Side-chain preferences of a minibinder against ribosomal protein uS5

The target was small ribosomal subunit protein uS5 from Rhizobium johnstonii.

Target sequence: MAQERRPQRDDRQSREERDSEFVDKLVAINRVAKVVKGGRRFGFAALVVVGDQKGRVGFGHGKAREVPEAIRKATEAAKRELIFVPLRDGRTLHHDVHGRHGAGKVLLRSAKVGTGIIAGGPMRAVFETLGMHDVVAKSTGSSNPYNMVRATFDALKHQVHPKDIAAQRGIKYATLQARRSASGNASEE

Starting minibinder sequence: QEVYATDEDEARQNRLSQEANRLFYRLYATGESGKSEEELRRELIEFFERMERDHEEELRRRRAQ

Structure prediction before any mutation:
Amino acid sequence: MAQERRPQRDDRQSREERDSEFVDKLVAINRVAKVVKGGRRFGFAALVVVGDQKGRVGFGHGKAREVPEAIRKATEAAKRELIFVPLRDGRTLHHDVHGRHGAGKVLLRSAKVGTGIIAGGPMRAVFETLGMHDVVAKSTGSSNPYNMVRATFDALKHQVHPKDIAAQRGIKYATLQARRSASGNASEE
Amino acid sequence: QEVYATDEDEARQNRLSQEANRLFYRLYATGESGKSEEELRRELIEFFERMERDHEEELRRRRAQ
């Protein structure tokens, strides 16, 4: 079963056409220690976000003795764990959403054309690789980049295309679209 | 026993790592540095690679005492 409106002859994860190019963004590097007999042994951990700027995005964590290797491992891990986020008009969220991971809490709000990405660095990296153009995001918990990225992904996983919502509820798509436009920034009850 | 990093080494490197990542986030998010994302990424990588070289040199000095 091929996905709709995509190249049928190659699946996207195994064939890299010019229009499916992934970009990667480094979010953080940390020194990591392992307690060994007599002290500490250090290496590096890297956190990387990857995406095709067309709704597919993933993040990965990699560890190695050298920075470039940690980044390479993180990038490969991120490519194995992609999610798809349906974007409104190819540029923003369909609805506002919260996300949480550990002490990390985020609120992501759809935004009008021209707003740009208003977000802290780790969240900005996620949105840019995802292909988001307009979004307002606030972190209200931990500023740890790992928690912020995971909380952001938790929120993004809750994005549902309005066609899928309409089908689940027996509402015509045009009706649902009108509700989302009217309530995009004011749906807080 | 081989010469390994101490708890003090770990605490220092954690502080430096957090400071470097925090600066990177700020400059990346605000654009205030005027540097491209690629330049900021390269500088962050170089900072951590220098931390590793400095650590290795320190361990060599400790072994030579």
């Amino acid at each position: 079963m091929a996905q709709e409106r995509r190249p049928q002859r190659d699946d996207r994860q195994s064939r890299e056409e010019r229009d499916s190019e992934f970009v990667d963004k480094l979010v953080a590097i940390n020194r990591v220690a392992k307690v060994v007999k007599g002290g500490r042994r250090f290496g590096f951990a890297a956190l990387v976000v990857v995406g095709d700027q067309k709704g597919r995005v993933g993040f990965g964590h990699g560890k190695a003795r050298e920075v470039p290797e940690a980044i390479r491992k993180a990038t490969e891990a991120a490519k194995r764990e992609l999610i798809f986020v349906p974007l409104r008009d190819g540029r923003t969220l369909h609805h506002d959403v919260h996300g949480r991971h550990g002490a990390g809490k985020v609120l992501l709000r759809s935004a009008k054309v021209g707003t740009g990405i208003i977000a802290g660095g780790p969240m900005r990296a996620v949105f840019e690789t995802l292909g988001m153009h307009d979004v307002v995001a606030k972190s209200t918990g931990s500023s740890n980049p790992y928690n912020m990225v995971r909380a952001t992904f938790d929120a993004l996983k809750h994005q549902v295309h309005p066609k899928d919502i309409a089908a689940q509820r027996g509402i015509k798509y045009a009706t649902l679209q009108a509700r989302r436009s009217a309530s995009g920034n004011a749906s807080e009850e | 026993q081989e010469v390994y990093a101490t708890d003090e080494d770990e605490a220092r490197q954690n502080r430096l790592s957090q400071e470097a990542n925090r600066l990177f986030y700020r400059l990346y998010a605000t654009g205030e540095s005027g540097k491209s994302e690629e330049e900021l990424r390269r500088e962050l990588i170089e900072f951590f690679e220098r931390m590793e070289r400095d650590h290795e040199e320190e361990l060599r000095r400790r072994r030579a005492q």

All structures and changes in binding described here were computed from predicted interfaces, and none was measured.

1. D9S+Y28F+H55N was predicted to diminish binding sharply relative to the starting design, which was retained. Binder Tyr28 had rested against target Arg124 and hydrogen-bonded to Glu128, a bond that a phenylalanine side chain cannot make. Binder His55 and, marginally, Asp9 had touched target Phe42. The variant could not be placed reliably, so the missing hydroxyl was only one possible cause.

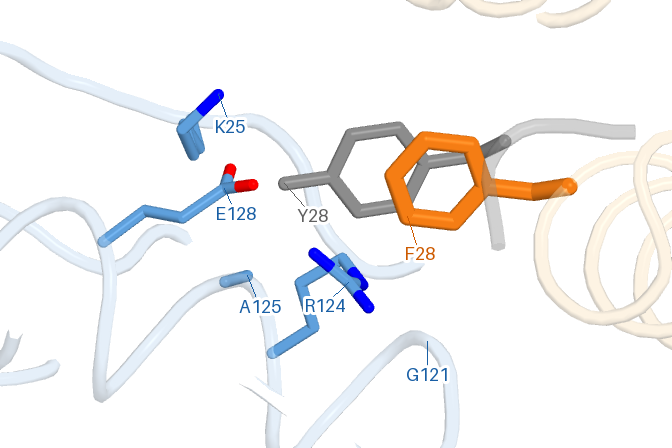
Y28F is shown near target Arg124 and Glu128, with the old side chain in gray, the new one in orange and target residues in blue. Throughout, dashed lines are the polar contacts of just the one model drawn; some don't hold up in repeat predictions, and the text doesn't count them.

2. F48Q+H55I scored below the starting design and was set aside. Binder Phe48 had covered target Ile29, Asn30, Arg31 and Phe44, while binder His55 lay against target Phe42. No dependable binding geometry emerged, but a flexible, polar glutamine was plausibly a poor substitute for a broad aromatic face.

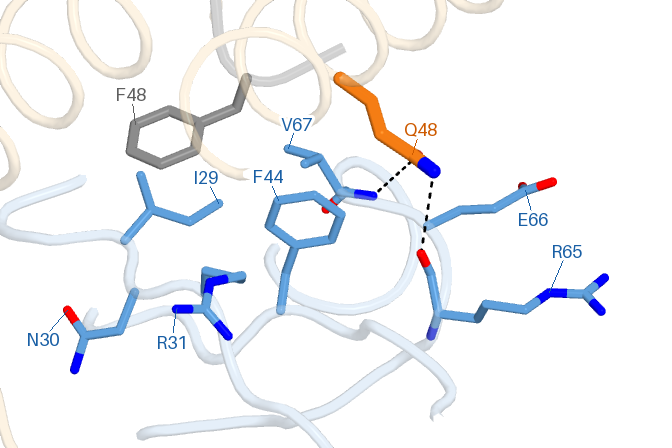
F48Q is shown with target Ile29, Asn30, Arg31 and Phe44.

3. Q13F+N21I was expected to reduce affinity and was not kept. Binder Gln13 had hydrogen-bonded to target Arg31, and binder Asn21 to the backbone of target Ile29. Neither hydrophobic replacement could supply such a bond, although the uncertain placement of the variant left its new contacts unknown.

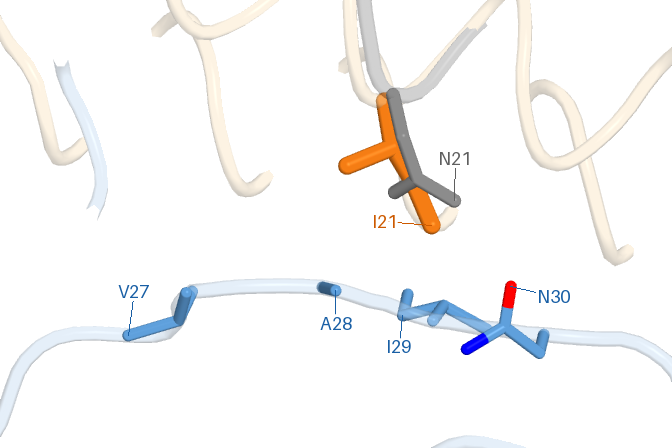
N21I is overlaid on the earlier design's pose beside target Ala28 and Ile29.

4. With Y25N+E52H, the modelled interaction became much stronger, making this the best design so far. Binder Asn25 preserved the tyrosine's hydrogen bond to the target Val27 backbone and its contact with Gly121 and Pro122. Binder His52 stayed against target Phe44 but exchanged salt bridges to Arg31 and Arg65 for a hydrogen bond and packing with Arg31. Binder Tyr28 and Ala29 gained packing against target Glu128 and Gly120, respectively, while binder Glu10 left target Ala33. Less bulk at position 25 may have let the first helix settle closer, though neither mutation was tested alone.

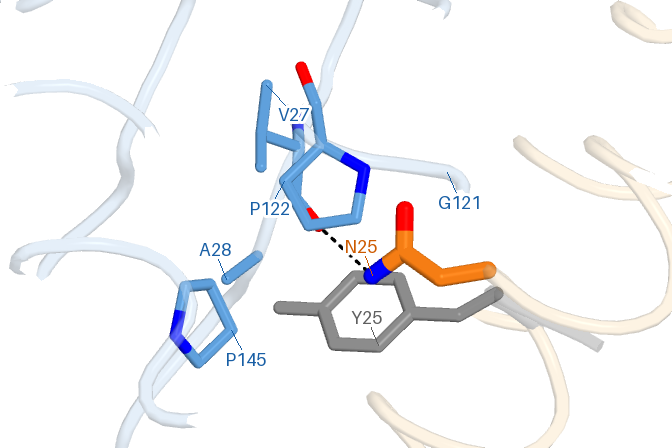
Y25N is shown with target Val27, Gly121 and Pro122.

5. S17Y+L44I+E49V scored below this new best design and was dropped. Binder Tyr17 reached target Ile29, Asn30, Arg31 and Phe44, and binder Val49 met target Val67. However, binder Ile44 only grazed target Leu26, whereas leucine had engaged both Leu26 and Ile29. The binder also lost its Gln13 hydrogen bond, its Glu37 salt bridge and the contact of Phe48 with target Phe44, losses that apparently outweighed the gains.

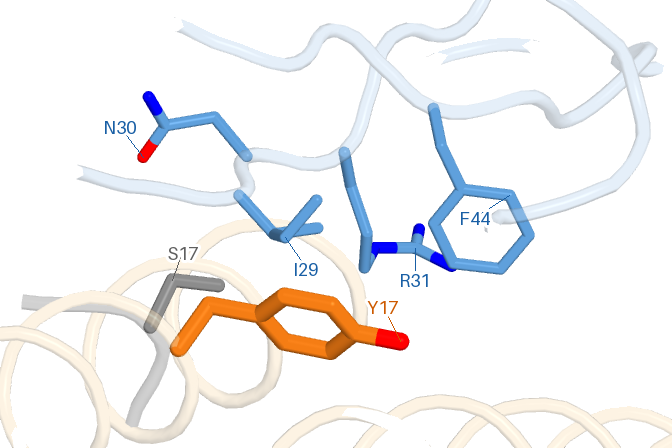
S17Y is shown with target Ile29, Asn30, Arg31 and Phe44.

6. V3Y+Y28N+F48Y was expected to reduce affinity greatly and was rejected. Binder Tyr28 had spanned target Gly121, Arg124, Ala125 and Glu128, but the shorter asparagine made no lasting contact. This loss seemed the likeliest cause, since binder position 3 remained off the interface and Tyr48 kept its packing while adding a hydrogen bond to the target Ile29 backbone. A cost from Tyr48 could not be excluded.

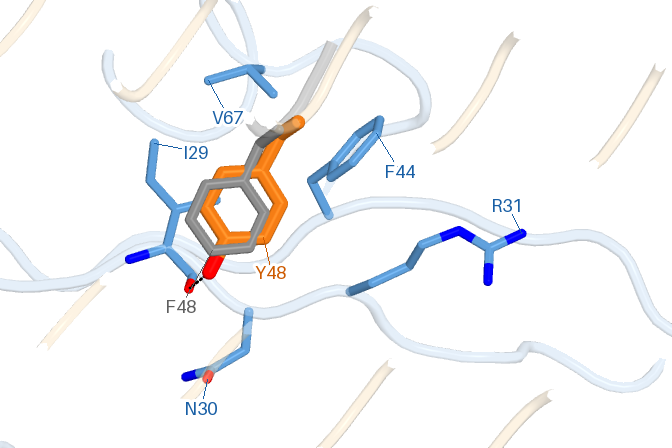
F48Y is shown with target Ile29, Asn30 and Phe44.

7. V3I+N21D+F48Y scored far below the best design so far and was discarded. The model gave no trustworthy arrangement of the complex. Binder Asn21 had hydrogen-bonded to the target Ile29 backbone, and aspartate, which is charged and lacks the amide donor, may have suited that strand poorly.

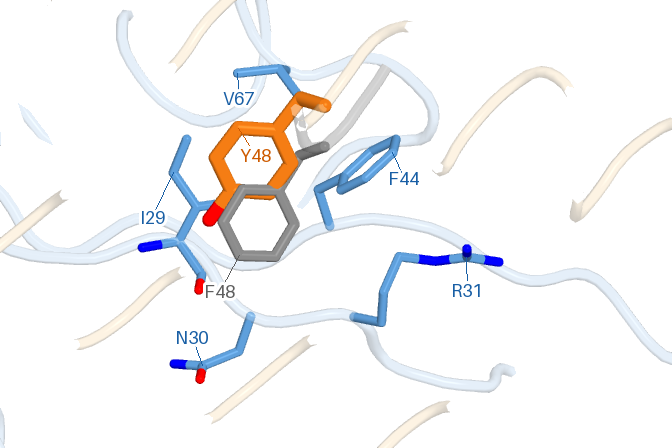
F48Y is overlaid on the earlier design's pose near target Ile29, Asn30 and Phe44.

8. F24L+E49F made the modelled interaction much weaker and was not adopted. Binder Phe24 had lain across target Leu26 and Val27, while binder Glu49 only brushed target Val67 and Pro68. Losing the first ring or accommodating the new one could have been costly, but the variant's position was too uncertain to tell.

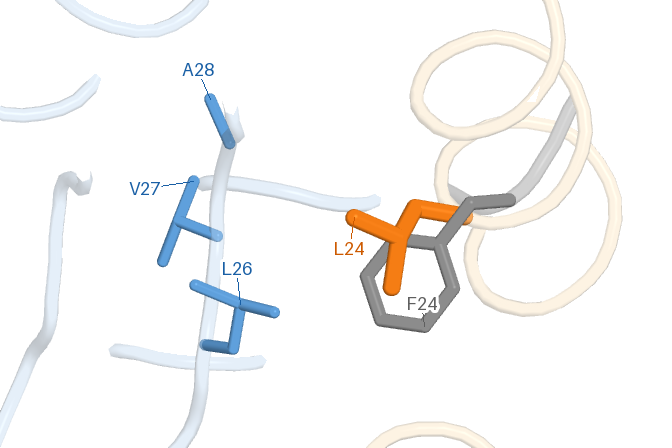
F24L is shown with target Leu26, Val27 and Ala28.

9. E37L+H55N+L59R was predicted to diminish binding markedly and was not kept. Binder Leu37 still touched target Lys25 but could not reproduce the glutamate's salt bridge. Binder Asn55 gave up the histidine's contact with target Phe42 and merely skimmed Arg31, while binder position 59 stayed clear of the target. The lost charge pair and ring contact probably both contributed.

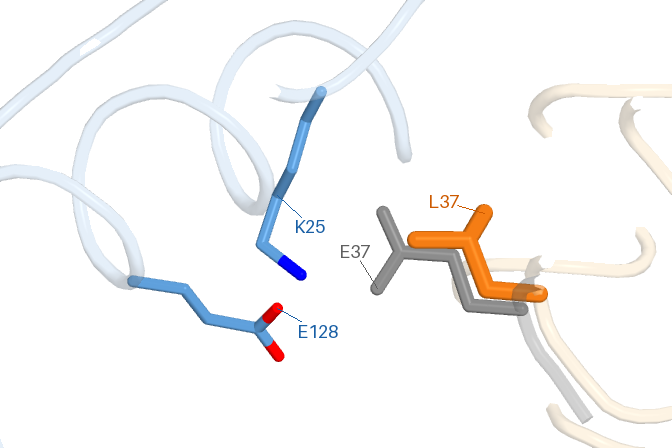
E37L is shown with target Lys25 and Glu128.

10. S17I+L44W+L59V scored far below the best design so far, which stood unchanged. Binder Leu44 had fitted against target Leu26 and Ile29, whereas binder Ser17 and Leu59 had made little or no contact. Tryptophan may have been too large for that hydrophobic patch, although no reliable complex was available to confirm crowding.

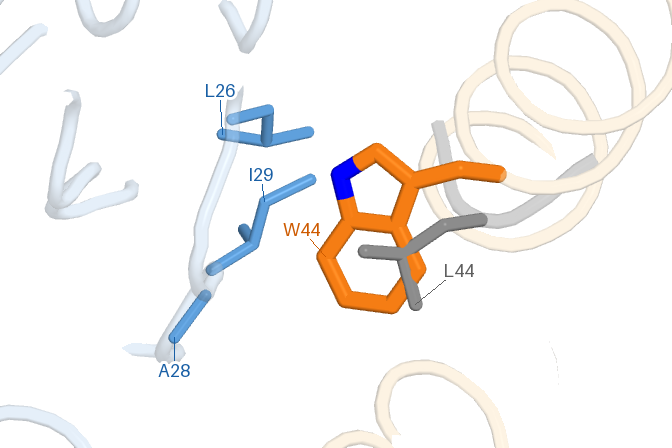
L44W is overlaid on the earlier design's pose beside target Leu26, Ala28 and Ile29.

11. N25S+F48Y was expected to reduce affinity substantially and was rejected. Binder Ser25 lost the hydrogen bond to the target Val27 backbone and scarcely reached Gly121 and Pro122, suggesting that it was too short. Binder Tyr48 again bonded to the target Ile29 backbone, but this time lost contact with Asn30.

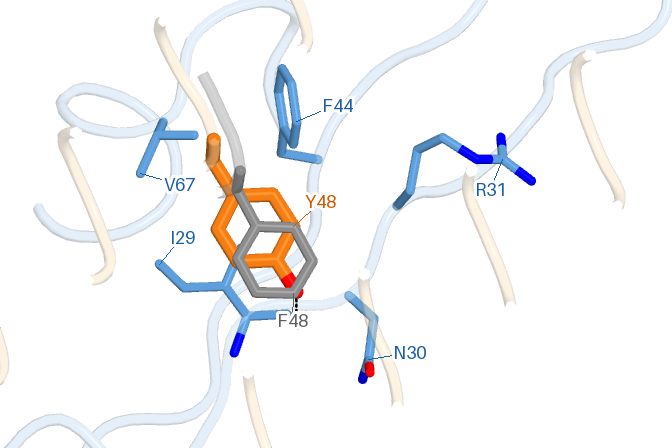
F48Y is shown beside target Ile29, Asn30, Arg31 and Phe44.

12. With S17Y+E56Y, the modelled interaction weakened, and neither mutation was retained. Binder Tyr17 leaned on target Arg31, while binder Tyr56 found no steady partner. Target Arg31 gained a salt bridge to binder Glu10 but lost its hydrogen bond to Gln13 and its packing with Met51. As in variant 5, Tyr17 may have displaced existing interactions around this arginine.

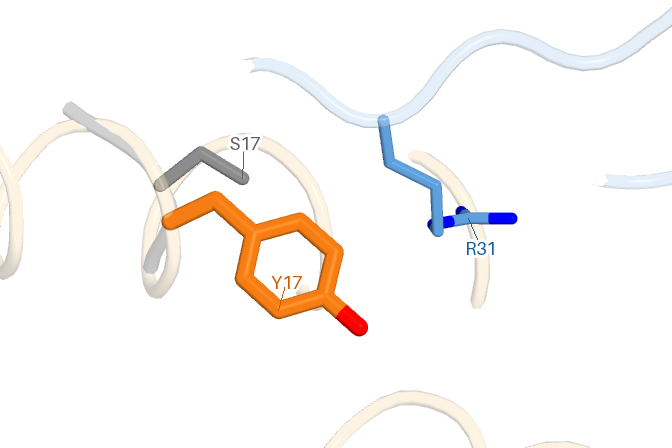
S17Y is shown with target Arg31.

13. F24I+N25G+E37Q was predicted to diminish binding severely and was set aside. The binder lost the ring that had covered target Leu26 and Val27, the amide bonded to the Val27 backbone, and the charge paired with Lys25. Glycine may also have destabilized the first helix. The resulting complex was poorly defined, and these effects could not be separated.

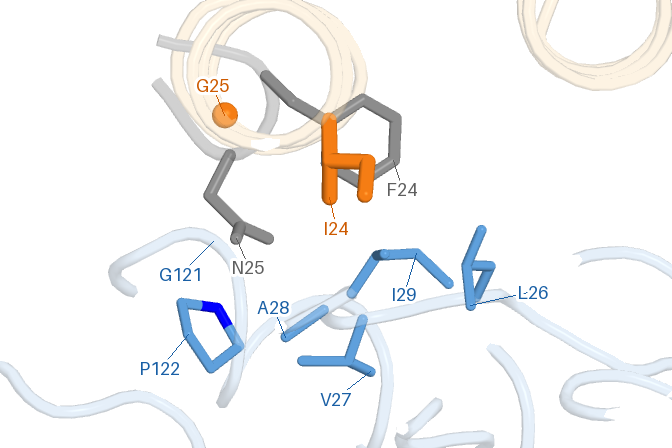
F24I+N25G is shown with target Leu26, Val27, Gly121 and Pro122.

14. M51Y+H55E scored far below the best design so far and was dropped. Binder Met51 and His55 had rested on target Arg31 and Phe42, respectively. The new contacts could not be established, but a rigid tyrosine might have fitted less readily than methionine, and a carboxylate is a poor partner for an aromatic face.

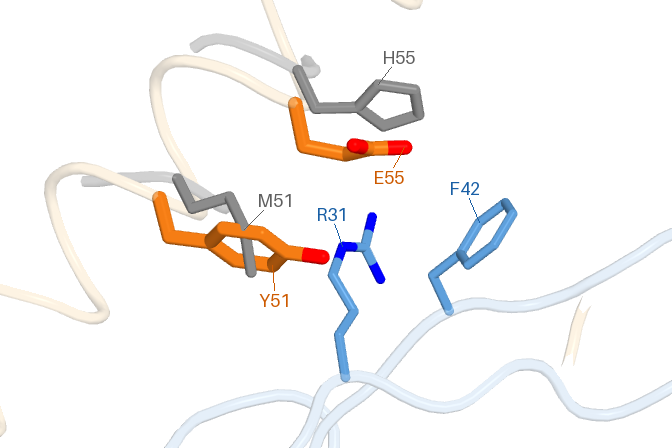
M51Y+H55E is shown with target Arg31 and Phe42.

15. Y28H+L44F was expected to reduce affinity and was not adopted. Binder His28 stayed against target Arg124 and Ala125 and hydrogen-bonded to the Gly121 backbone, but no longer engaged Glu128. Binder Phe44 added target Ala28 to the leucine's contacts. The shorter reach of histidine was a plausible cause, though extra bulk at position 44 may also have mattered.

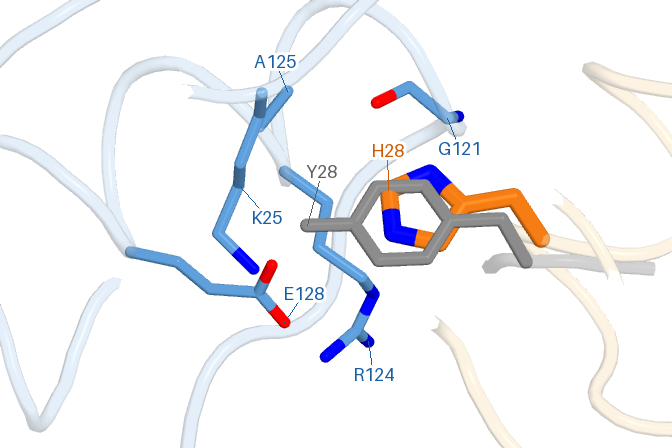
Y28H is shown with target Gly121, Arg124, Ala125 and Glu128.

16. Y4A+N21S+F48W left the modelled interaction much weaker and was discarded. Binder Tyr4 had only grazed target Arg40, so the other mutations seemed more likely to be responsible. Binder Ser21 may have fallen short of the target Ile29 backbone, and binder Trp48 may have crowded target Ile29 and Phe44. Both ideas remained conjectures without a credible docked structure.

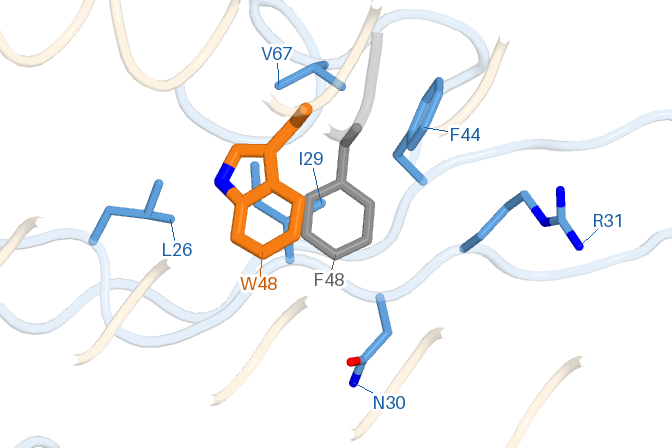
F48W is shown with target Ile29, Asn30 and Phe44.

17. Q13F+N25L+H52Q was predicted to boost binding and became the best design so far. Binder Leu25 traded the backbone hydrogen bond for packing against target Val27 and Pro145, while keeping Gly121 and Pro122. Binder Phe13 lay against target Arg31 instead of hydrogen-bonding to it, and binder Gln52 kept only the contact with target Phe44. Binder Tyr28 gained a hydrogen bond to the target Ala125 backbone. Better nonpolar packing may have outweighed the lost polar contacts, but no single mutation could be credited.

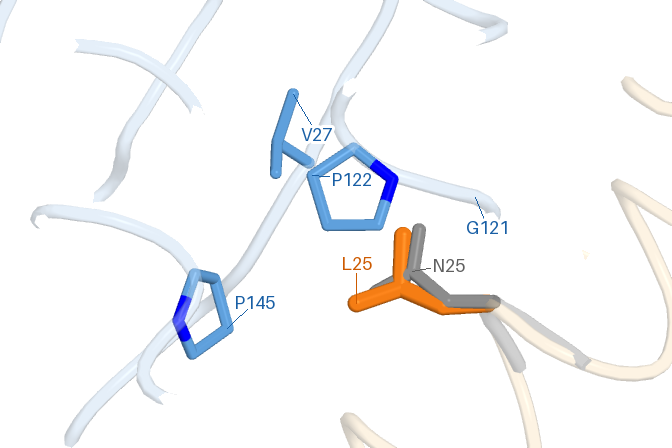
N25L is shown with target Val27, Gly121, Pro122 and Pro145.

18. E10L+A29L scored far below that design and was rejected. Binder Glu10 had made only glancing contact with target Arg31 and Phe42. Binder Ala29 had sat against target Gly120, with its own backbone hydrogen-bonded to target Arg124. So close an approach probably left little room for leucine, although the variant could not be positioned with confidence.

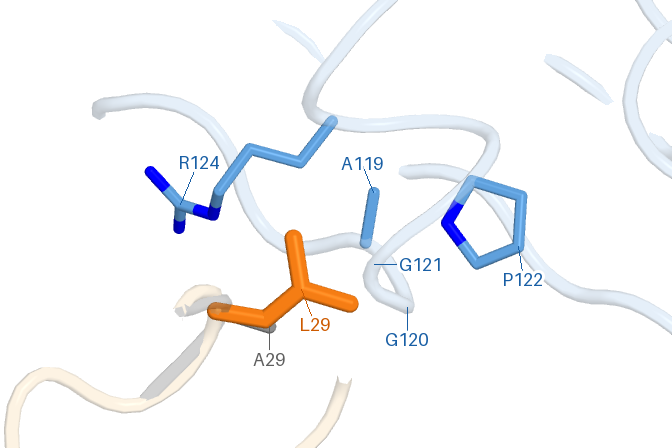
A29L is overlaid on the earlier design's pose near target Gly120 and Arg124.

The best design overall was variant 17, which differed from the starting design by Q13F+Y25L+E52Q. It scored far above the start, and its interface was predicted with confidence.

Final sequence: QEVYATDEDEARFNRLSQEANRLFLRLYATGESGKSEEELRRELIEFFERMQRDHEEELRRRRAQ

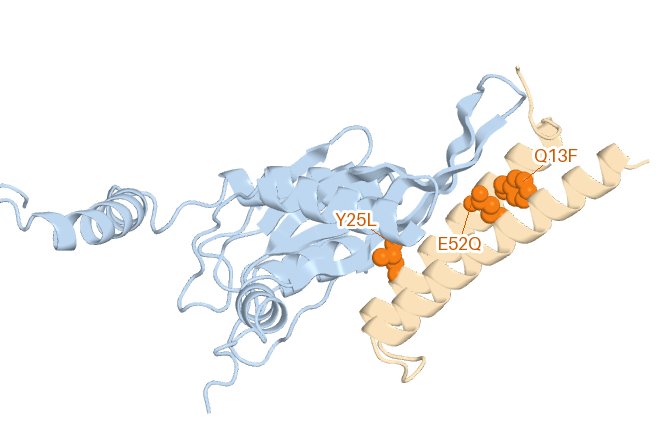
The final complex is shown with the target in pale blue, the binder in pale orange and the side chains that differ from the start as orange spheres.

Taken together, the predictions favored a binder that covered the target strand from Asp24 to Arg31 and reached the region from Gly120 to Glu128. On the binder's first helix, they favored an amide at Asn21 for the target backbone, an aromatic ring at Phe24, and a medium-sized side chain at position 25, with leucine in the best combination. Tyr28 supplied both a ring and a hydroxyl for the target helix, Ala29 allowed close approach to the adjacent loop, and Phe13 was accommodated against target Arg31.

On the second helix, the preferred design paired binder Glu37 and Arg41 with target Lys25 and Asp24. Hydrophobic binder residues Leu44, Ile45 and Phe48 covered target Ile29, Phe44, Val67 and Ile71, while binder Met51, Gln52 and His55 met target Arg31, Phe44 and Phe42, respectively. Binder Arg41 and Ile45 were never varied.

The predictions disfavored variants with serine or glycine at binder position 25, replacements for Asn21, Phe24, Tyr28, Phe48 or His55, a neutral residue at 37, or added bulk at 17, 29 or 44. Because every variant combined mutations, each of these preferences remained an inference.